# Reshaping a nanobody against shikimate kinase

The nanobody in this study covered a patch of shikimate kinase from Acidimicrobiales where helices lie beside a beta strand. The surface mixes small nonpolar side chains with charged ones, many of them acidic.

Target sequence: MSLDASVVLVGLSGTGKSTVAEWVASRAGLPARDLDSLVEDDAGASVARLFADRGEAGFRRLELEALRRVLAGPPAVIATGGGVVTTPGARDLLSGRTVLWLRARTDTLVERLAGDGVTRPLLWSTSAGSDASAGSDLAERLEAMVTERTPLYAEVATDVVDVDGLTVDQVGDRVLELVAADASAGGRR

Starting nanobody sequence: EVQLVESGGGLVQAGGSLRLSCAASGFTISNAEMYWYRQAPGKEREWVAAILEGGSLAYADSVKGRFTISRDNSKNTVYLQMNSLKPEDTAVYYCNVIVRPSPDVNKAYWGQGTQVTVSS

Structure prediction before any mutation:
């Protein structure tokens, strides 16, 4: 398959965006890009450190700048961070592009995220607020995040792949089919 | 083939009500997820209300208690009942539907929008 436009993957952490991007990129003859890695390279610091030092707003600004740059470059398969859609400027940049929403049920996300040992600032830490959740229930925090972000993912997505019970290659095949169908239907918008 | 057509917009006085419709053709909405968004001139698009997967209803804080989303499967139509309208509700309203045209593929479709104007 020959692609002349970038493919953007959105969705929550635990849906496999980076792994799927690598798999799809290798079959499409495109580079894979990971937006969090691009931000880390630009800043010289990890995402966790950037959240700690600059807060979410500071991280989102760096994230938006990295997204703008990668979309202005050569075609790639781009895995984005789970929160990129919360930034209105990011949603504007994604408008008119091929955006695949990798979506999972909360129980799938809980299983994947609970066992991987990765620190995720918005899921594991609470802001200093009176109403910060007292519980450490990952499922409850994920449900809140799903509720907040579902309409944002739906806003930018051109297609949705439900990943529950699927392997990386099964998800990647569906992404490739969707991208090919969009190209055959007379181009992207 | 697949189409969404919003209707029911118009001019209304503050405090009034409107019911928007989003009529679907080319697919059945009974299992579809549905989202309403709005965009005022010079403003960013914002989410308003949704029927989520599984049928749960969700609303943005700015419209809770005033707006109600519903679905009529016999008419293949989704509605947004908007009560106690305010001038800040003035916007073009868009429906978006995520449907499953085949077992393994979900597609997102948009309507062209309907204008709602709330005069003070």
């Amino acid at each position: 398959m020959s692609l002349d436009a970038s493919v953007v993957l959105v969705g929550l952490s635990g849906t496999g965006k980076s792994t799927v991007a690598e798999w799809v990129a290798s079959r499409a003859g495109l580079p894979a890009r990971d937006l969090d890695s691009l931000v880390e390279d630009d800043a010289g610091a990890s995402v966790a450190r950037l959240f700690a030092d600059r807060g979410e707003a500071g991280f989102r600004r760096l994230e938006l700048e990295a997204l703008r740059r990668v979309l202005a470059g050569p075609p790639a398969v781009i895995a984005t961070g789970g929160g990129v859609v919360t930034t209105p400027g990011a949603r504007d940049l994604l408008s008119g592009r091929t955006v695949l929403w990798l979506r999972a049920r909360t129980d799938t996300l809980v299983e994947r995220l609970a066992g991987d040992g990765v620190t995720r600032p918005l899921l594991w830490s609470t802001s200093a607020g009176s109403d910060a959740s007292a519980g450490s229930d990952l499922a409850e925090r994920l449900e809140a995040m799903v509720t907040e972000r579902t309409p944002l993912y739906a806003e930018v997505a051109t297609d949705v792949v439900d990943v529950d019970g699927l392997t990386v290659d099964q998800v990647g095949d569906r992404v490739l089919e969707l991208v090919a169908a969009d190209a055959s239907a007379g181009g992207r918008r | 083939e697949v189409q969404l057509v919003e209707s029911g917009g118009g001019l209304v006085q503050a405090g009034g009500s409107l019911r928007l419709s989003c009529a679907a053709s080319g697919f059945t909405i009974s299992n579809a997820e549905m989202y309403w968004y709005r965009q005022a001139p010079g403003k960013e698009r914002e989410w308003v209300a949704a029927i989520l997967e599984g049928g749960s209803l969700a609303y943005a804080d700015s419209v809770k208690g005033r707006f109600t989303i519903s679905r009529d499967n016999s008419k293949n139509t989704v509605y947004l009942q908007m009560n106690s309208l305010k001038p800040e509700d003035t916007a073009v309203y868009y429906c978006n539907v995520i449907v499953r045209p085949s077992p393994d593929v979900n597609k997102a479709y948009w309507g062209q929008g309907t204008q709602v104007t709330v005069s003070s």

All structures and binding outcomes here were computed, and none was measured in an experiment. Residues are numbered sequentially along each chain, without an antibody numbering scheme.

In the starting model, the nanobody's framework residues Tyr37, Arg45, Trp47 and Trp110 gathered around target Pro151 and Glu155. Its binding loops, CDR1, CDR2 and CDR3, extended the interface toward target Arg103, Val160 and Asp162. Each variant below carried one replacement in the nanobody and was compared with the baseline, the best design up to that point.

## Tyr35Ser

Tyr35, in CDR1, rested against target Thr150, Pro151 and Ala154, all in a helix. Serine kept a hydroxyl group but removed the ring. Under Tyr35Ser, the predicted interface became weaker.

The variant could not be placed reliably on the target, so its contacts were unknown. Serine was probably too short to cover the helix as the ring had.

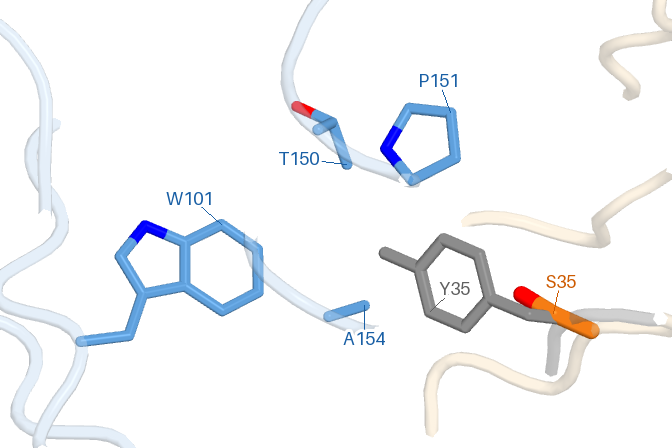
Tyr35Ser laid onto the baseline pose, with the old side chain in gray, the new one in orange and target Trp101, Thr150, Pro151 and Ala154 in blue. Throughout, dashed lines are the polar contacts of just the one model drawn; the text counts only contacts that most of the models share.

## Tyr35Val

Valine offered a compact, nonpolar alternative to the same tyrosine over target Thr150, Pro151 and Ala154. When Tyr35Val was applied, modelled contact with the target weakened.

No dependable binding geometry emerged. Nonpolar character alone seemed insufficient, perhaps because valine branches close to the backbone and lacks the reach and flat face of a ring.

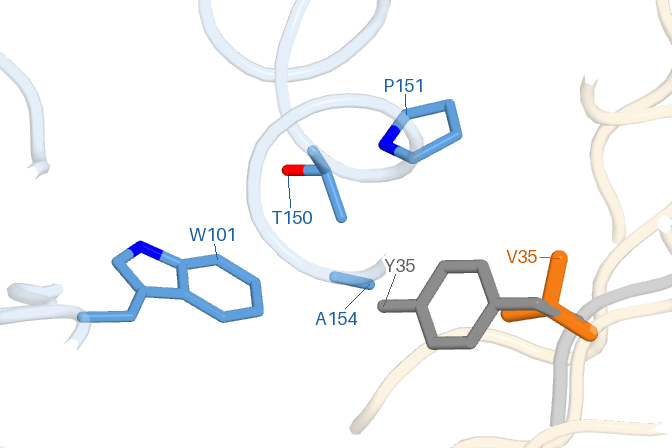
Tyr35Val superimposed on the baseline pose, beside target Trp101, Thr150, Pro151 and Ala154.

## Asp104Thr

Asp104, in CDR3, only grazed target Arg174. Threonine exchanged its charge for a hydroxyl and a methyl group. Introducing Asp104Thr raised predicted binding, and the variant became the baseline.

Thr104 hydrogen-bonded to target Arg174, leaned on target Leu166 and formed a backbone-to-backbone hydrogen bond with target Asp162. Nanobody Val105 and Ala108 also gained contact with target Arg174 and Thr158, respectively. Threonine favors extended backbones, so it may have helped the loop settle along the target's strand. A neutral residue that fits can serve better than an opposite charge that hardly reaches its partner.

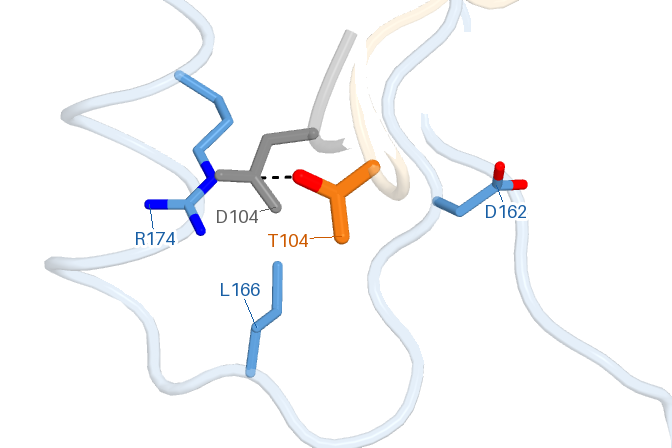
Asp104Thr with target Asp162, Leu166 and Arg174.

## Lys107Tyr

Lys107, in CDR3, formed salt bridges with target Asp159 and Asp182 while lying near the positive charge of target Arg188. It was replaced by tyrosine. For predicted binding, Lys107Tyr was very harmful.

The nanobody's position on the target became uncertain. A neutral, bulky ring could not reproduce the salt bridges, and their loss probably outweighed any relief of repulsion from the arginine.

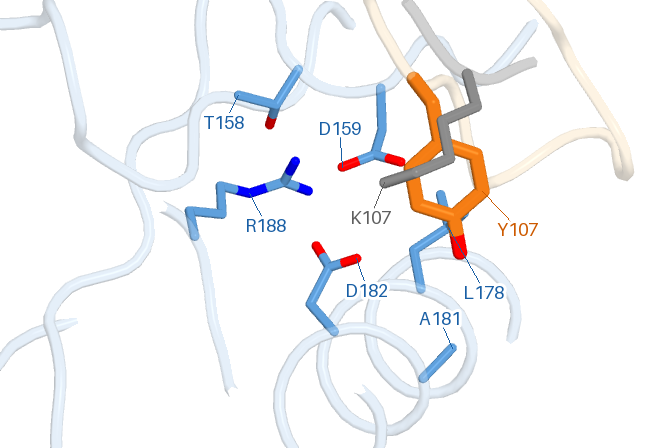
Lys107Tyr laid onto the baseline pose, with target Thr158, Asp159, Leu178, Ala181, Asp182 and Arg188.

## Arg100Glu

Arg100, in CDR3, paired with target Asp162 but also sat close to target Arg103. Glutamate reversed its charge. The Arg100Glu variant lost predicted affinity.

The modelled complex was too uncertain to reveal new contacts. Although glutamate could in principle have paired with the target's arginine, repulsion from the aspartate may have dominated.

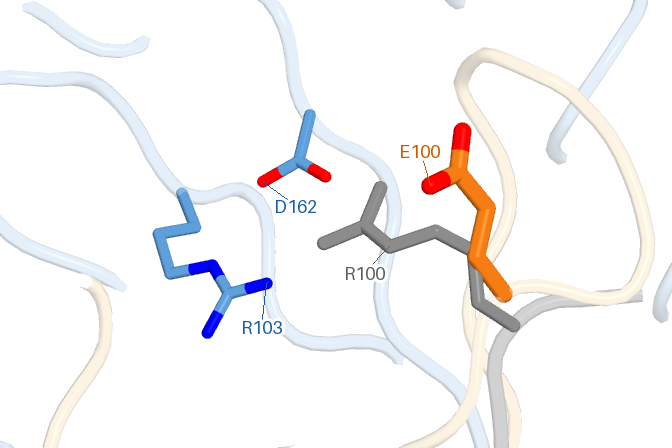
Arg100Glu with target Arg103 and Asp162.

## Tyr35Asp

Aspartate put a short, charged side chain where nanobody Tyr35 covered target Thr150, Pro151 and Ala154. Against the target, the Tyr35Asp form was predicted to perform far worse than the baseline.

No trustworthy arrangement of the two proteins was found. Beyond the loss of the ring, there was probably a cost in drawing a carboxylate out of water and onto a largely nonpolar surface.

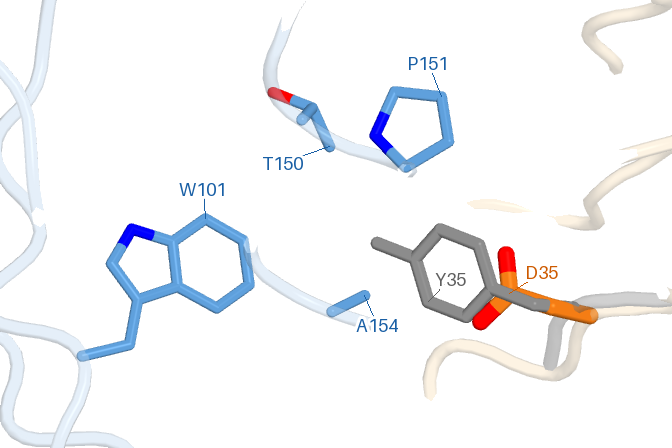
Tyr35Asp overlaid on the baseline pose, near target Trp101, Thr150, Pro151 and Ala154.

## Ile98Thr

Ile98, in CDR3, nestled against target Trp101, Ala154 and Val160. Threonine has similar branching but is smaller and polar. Under Ile98Thr, the computed interface became much weaker.

The variant had no well-defined bound position. All three of isoleucine's partners were hydrophobic, so threonine likely left space unfilled and brought a hydroxyl into surroundings poorly suited to it.

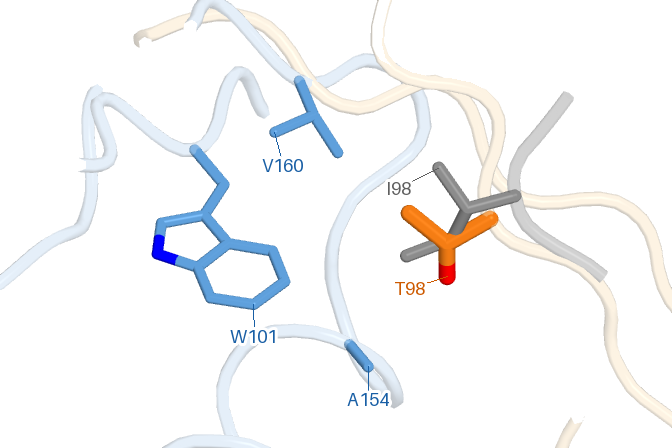
Ile98Thr laid onto the baseline pose, with target Trp101, Ala154 and Val160.

## Tyr35Pro

Proline took the place of the CDR1 tyrosine that lay on target Thr150, Pro151 and Ala154. When Tyr35Pro was applied, predicted contact with the target weakened sharply.

How this variant would sit remained unresolved. Proline's ring folds back onto the backbone instead of reaching outward, and its lack of an amide hydrogen may also have disturbed the nanobody's own strand.

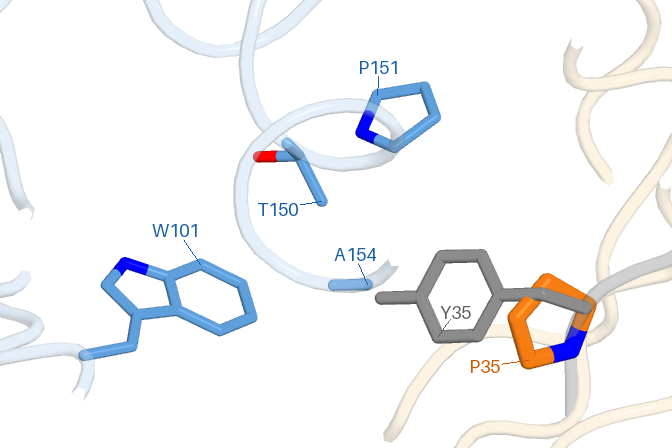
Tyr35Pro superimposed on the baseline pose, with target Trp101, Thr150, Pro151 and Ala154.

## Glu33Ser

Glu33, in CDR1, made a salt bridge with target Arg103. It was changed to the shorter, uncharged serine. Introducing Glu33Ser greatly lowered predicted binding.

The model gave no reliable picture of the new interface. The charge pair may have anchored this side of the nanobody, a role for which serine had neither the length nor the charge.

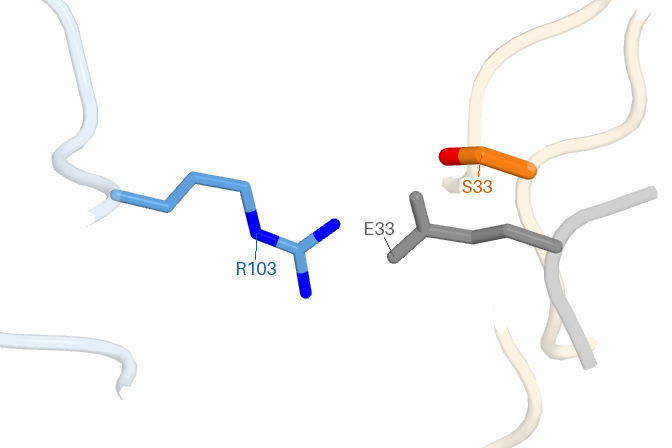
Glu33Ser with target Arg103.

## Val105Gly

Val105, in CDR3, lay against target Arg174 and Leu178. Glycine removed its side chain altogether. For modelled binding, Val105Gly was harmful.

Gly105 merely brushed target Val160 and Leu178. Next door, nanobody Thr104 lost its hydrogen bonds to target Asp162 and Arg174 and its contact with target Leu166. Valine therefore seemed both to supply packing and to steady its neighbor, which flexible glycine could not do.

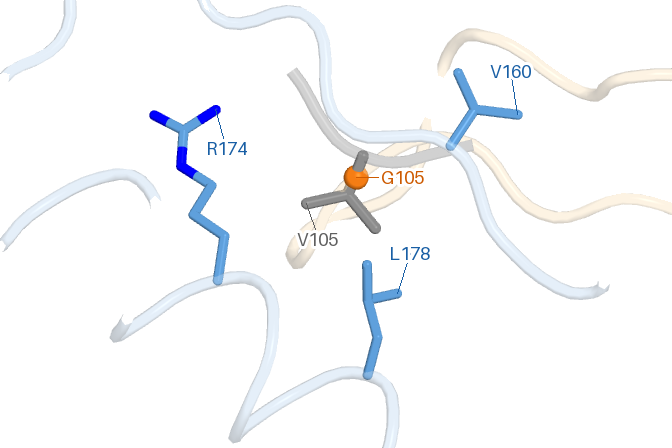
Val105Gly with target Val160, Arg174 and Leu178.

## Asn106Leu

Asn106, in CDR3, touched target Val160 and paired with it backbone to backbone. Its side chain also hydrogen-bonded to that residue's backbone and to target Asp162. Leucine is similar in size but nonpolar. The Asn106Leu variant gained predicted affinity and was carried forward.

Leu106 kept the backbone pairing and packing with target Val160. The side-chain hydrogen bonds disappeared, as did the packing of nanobody Ala108 on target Thr158, so the contacts alone did not explain the gain. Possibly leucine was easier to bury beside the valine, since a polar amide must give up bonds to water before making new ones.

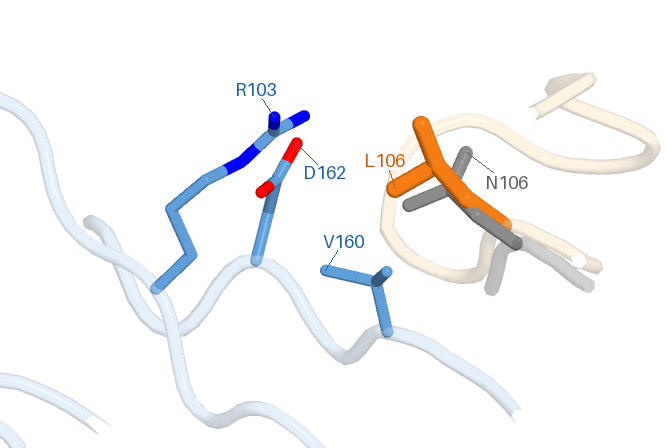
Asn106Leu with target Arg103, Val160 and Asp162.

## Gly54Asp

Gly54, in CDR2, had no consistent contact with the target. Aspartate added a side chain and a negative charge. The Gly54Asp form was predicted to perform far better than the baseline, and took its place.

Asp54 made no lasting contact either, leaving the improvement without a direct explanation. A change in loop shape or in longer-range electrostatics was possible.

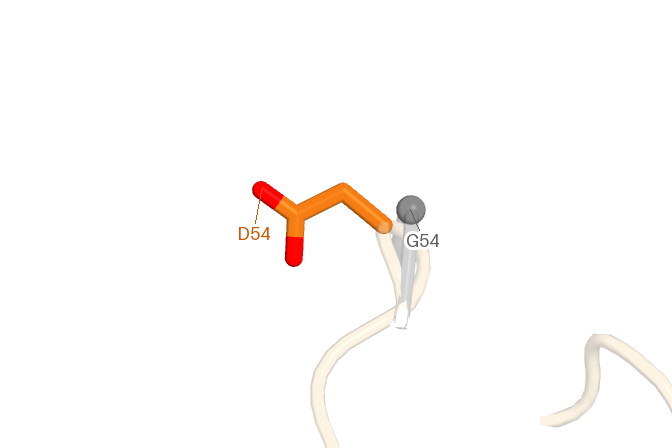
Gly54Asp, with no target residue near enough to be drawn.

## Pro101Arg

Nanobody Pro101, in CDR3, likewise had no regular partner on the target. Arginine replaced its rigid ring with a long, positive side chain. Under Pro101Arg, the predicted interface became stronger, and the replacement was retained.

Arg101 found no steady partner, and the only addition was a like-charge approach between nanobody Lys107 and target Arg188. That did not account for the gain, though removing proline may have let the loop relax.

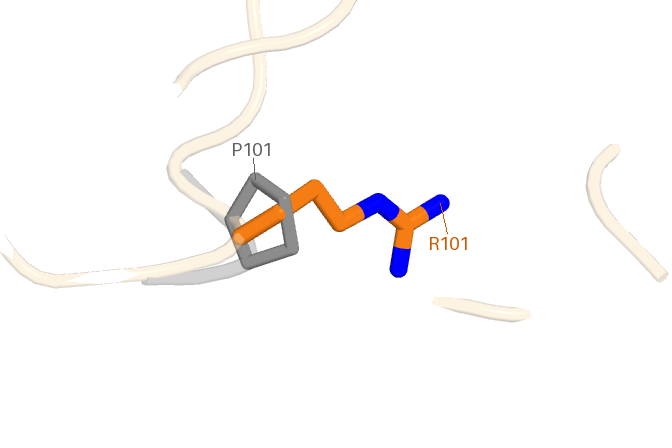
Pro101Arg, with no target residue close enough to appear.

## Tyr35Pro on the updated baseline

Nanobody Tyr35 still covered target Thr150, Pro151 and Ala154 when proline was tried in this newer background. With Tyr35Pro applied, modelled binding weakened greatly.

This time the contacts could be read. Pro35 did not consistently touch the target, nanobody Arg45 lost its packing on target Glu155, and nanobody Glu53 no longer lay near target Asp162. The gains elsewhere apparently could not compensate for uncovering the helix.

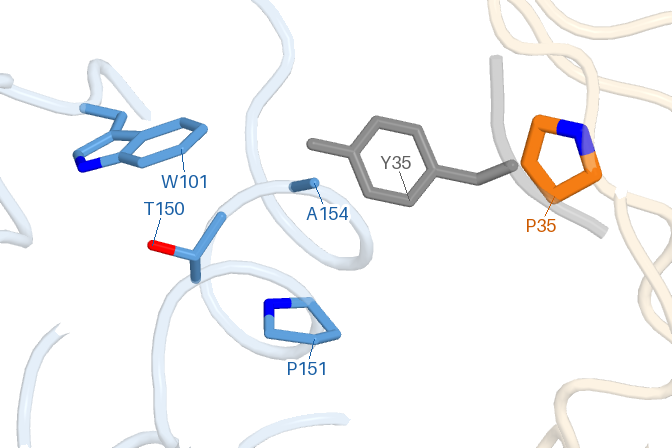
Tyr35Pro with target Trp101, Thr150, Pro151 and Ala154.

## Leu106Phe

Leu106, in CDR3, met target Val160 through packing and a backbone hydrogen bond. Phenylalanine supplied a larger, aromatic side chain. Introducing Leu106Phe left predicted binding about the same, so leucine stayed.

Phe106 preserved both interactions and also reached target Asp162. Nanobody Arg100 lost its salbridge to that aspartate and its proximity to target Arg103, while nanobody Lys107 was no longer close to target Arg188. Favorable and unfavorable changes may have cancelled.

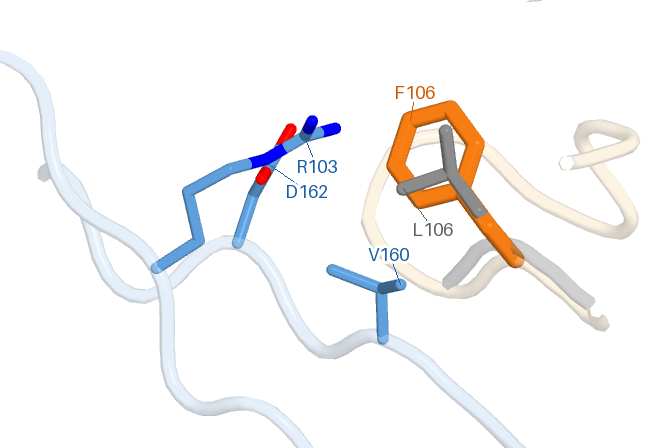
Leu106Phe with target Arg103, Val160 and Asp162.

## Tyr35His

Histidine brought a smaller, more polar ring to the site where nanobody Tyr35 met target Thr150, Pro151 and Ala154. For predicted binding, Tyr35His was essentially inconsequential, and the baseline kept tyrosine.

His35 touched only target Ala154. Nanobody Glu53 lost both its salt bridge to target Arg103 and its unfavorable approach to target Asp162, and nanobody Ile98 lost contact with target Val160. Set beside serine, valine, aspartate and proline, histidine suggested that a flat aromatic ring mattered more than tyrosine's full set of contacts.

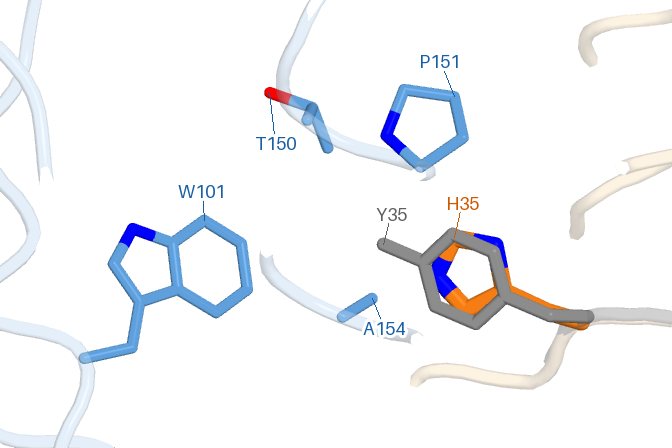
Tyr35His with target Trp101, Thr150, Pro151 and Ala154.

## Glu53Trp

Glu53, in CDR2, formed a salt bridge with target Arg103 while lying near the like charge of target Asp162. It was replaced by bulky, neutral tryptophan. The Glu53Trp variant roughly kept its predicted affinity and was not adopted.

Trp53 only skimmed target Arg103. Farther away, nanobody Glu44 lost a hydrogen bond to the backbone of target Gly89 and a salt bridge with target Arg91, and nanobody Lys107 no longer approached target Arg188. Removing attractions and repulsions together plausibly left little net change.

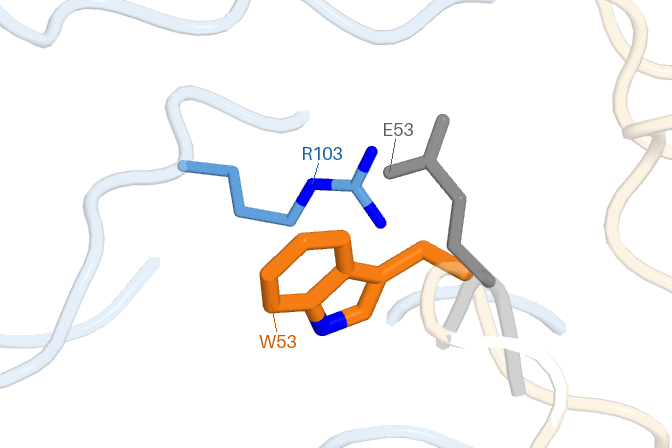
Glu53Trp with target Arg103.

## Arg100His

Nanobody Arg100 still paired with target Asp162 beside target Arg103. Histidine is shorter and mostly uncharged at neutral pH. The Arg100His form was predicted to perform on a par with the baseline, which remained unchanged.

His100 made only glancing contact with target Asp162. Nanobody Ile98 lost its packing on target Val160, and nanobody Lys107 its proximity to target Arg188. The salt bridge thus seemed dispensable, suggesting that Arg100Glu had suffered mainly from its added negative charge.

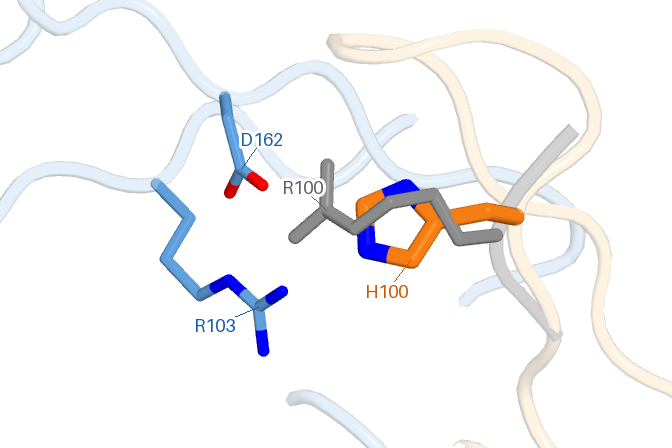
Arg100His with target Arg103 and Asp162.

## Gly54Asp+Pro101Arg+Asp104Thr+Asn106Leu

The best design combined the four retained replacements. It was predicted to bind far better than the starting nanobody, and its interface was modelled with confidence.

Final nanobody sequence: EVQLVESGGGLVQAGGSLRLSCAASGFTISNAEMYWYRQAPGKEREWVAAILEDGSLAYADSVKGRFTISRDNSKNTVYLQMNSLKPEDTAVYYCNVIVRRSPTVLKAYWGQGTQVTVSS

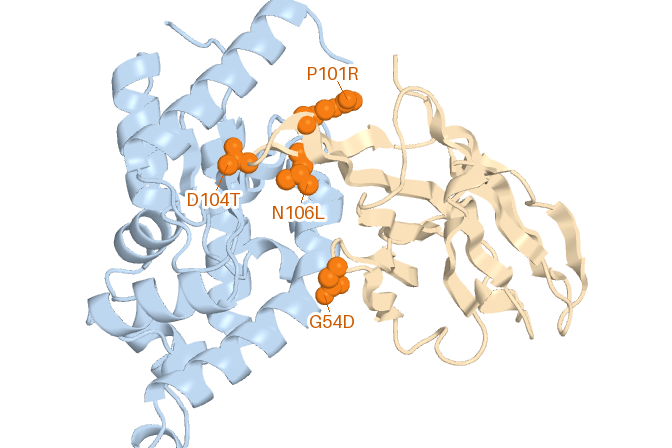
The whole final complex, with the target in pale blue, the nanobody in pale orange and the side chains of Gly54Asp+Pro101Arg+Asp104Thr+Asn106Leu as orange spheres.

## What this target wants from a binder

The predictions favored an aromatic ring at nanobody position 35 and hydrophobic Ile98 over the region around target Ala154, flanked by framework contacts with target Pro151 and Glu155. They also favored two charged anchors, nanobody Glu33 facing target Arg103 and nanobody Lys107 facing target Asp159.

Along the target's strand, the preferred CDR3 paired its backbone at positions 104, 106 and 108 with target Asp162, Val160 and Thr158. Threonine suited position 104, valine 105, and either leucine or phenylalanine 106. Nanobody Asp54 and Arg101 improved predicted binding without steady contacts, so positions outside the contact surface also deserve attention.

Nanobody positions 53 and 100 tolerated tryptophan and histidine, respectively, showing that not every modelled salt bridge was essential. The predictions argued against small nonaromatic residues at 35, especially aspartate and proline, and against threonine at 98, a negative charge at 100, glycine at 105 and the loss of either charged anchor.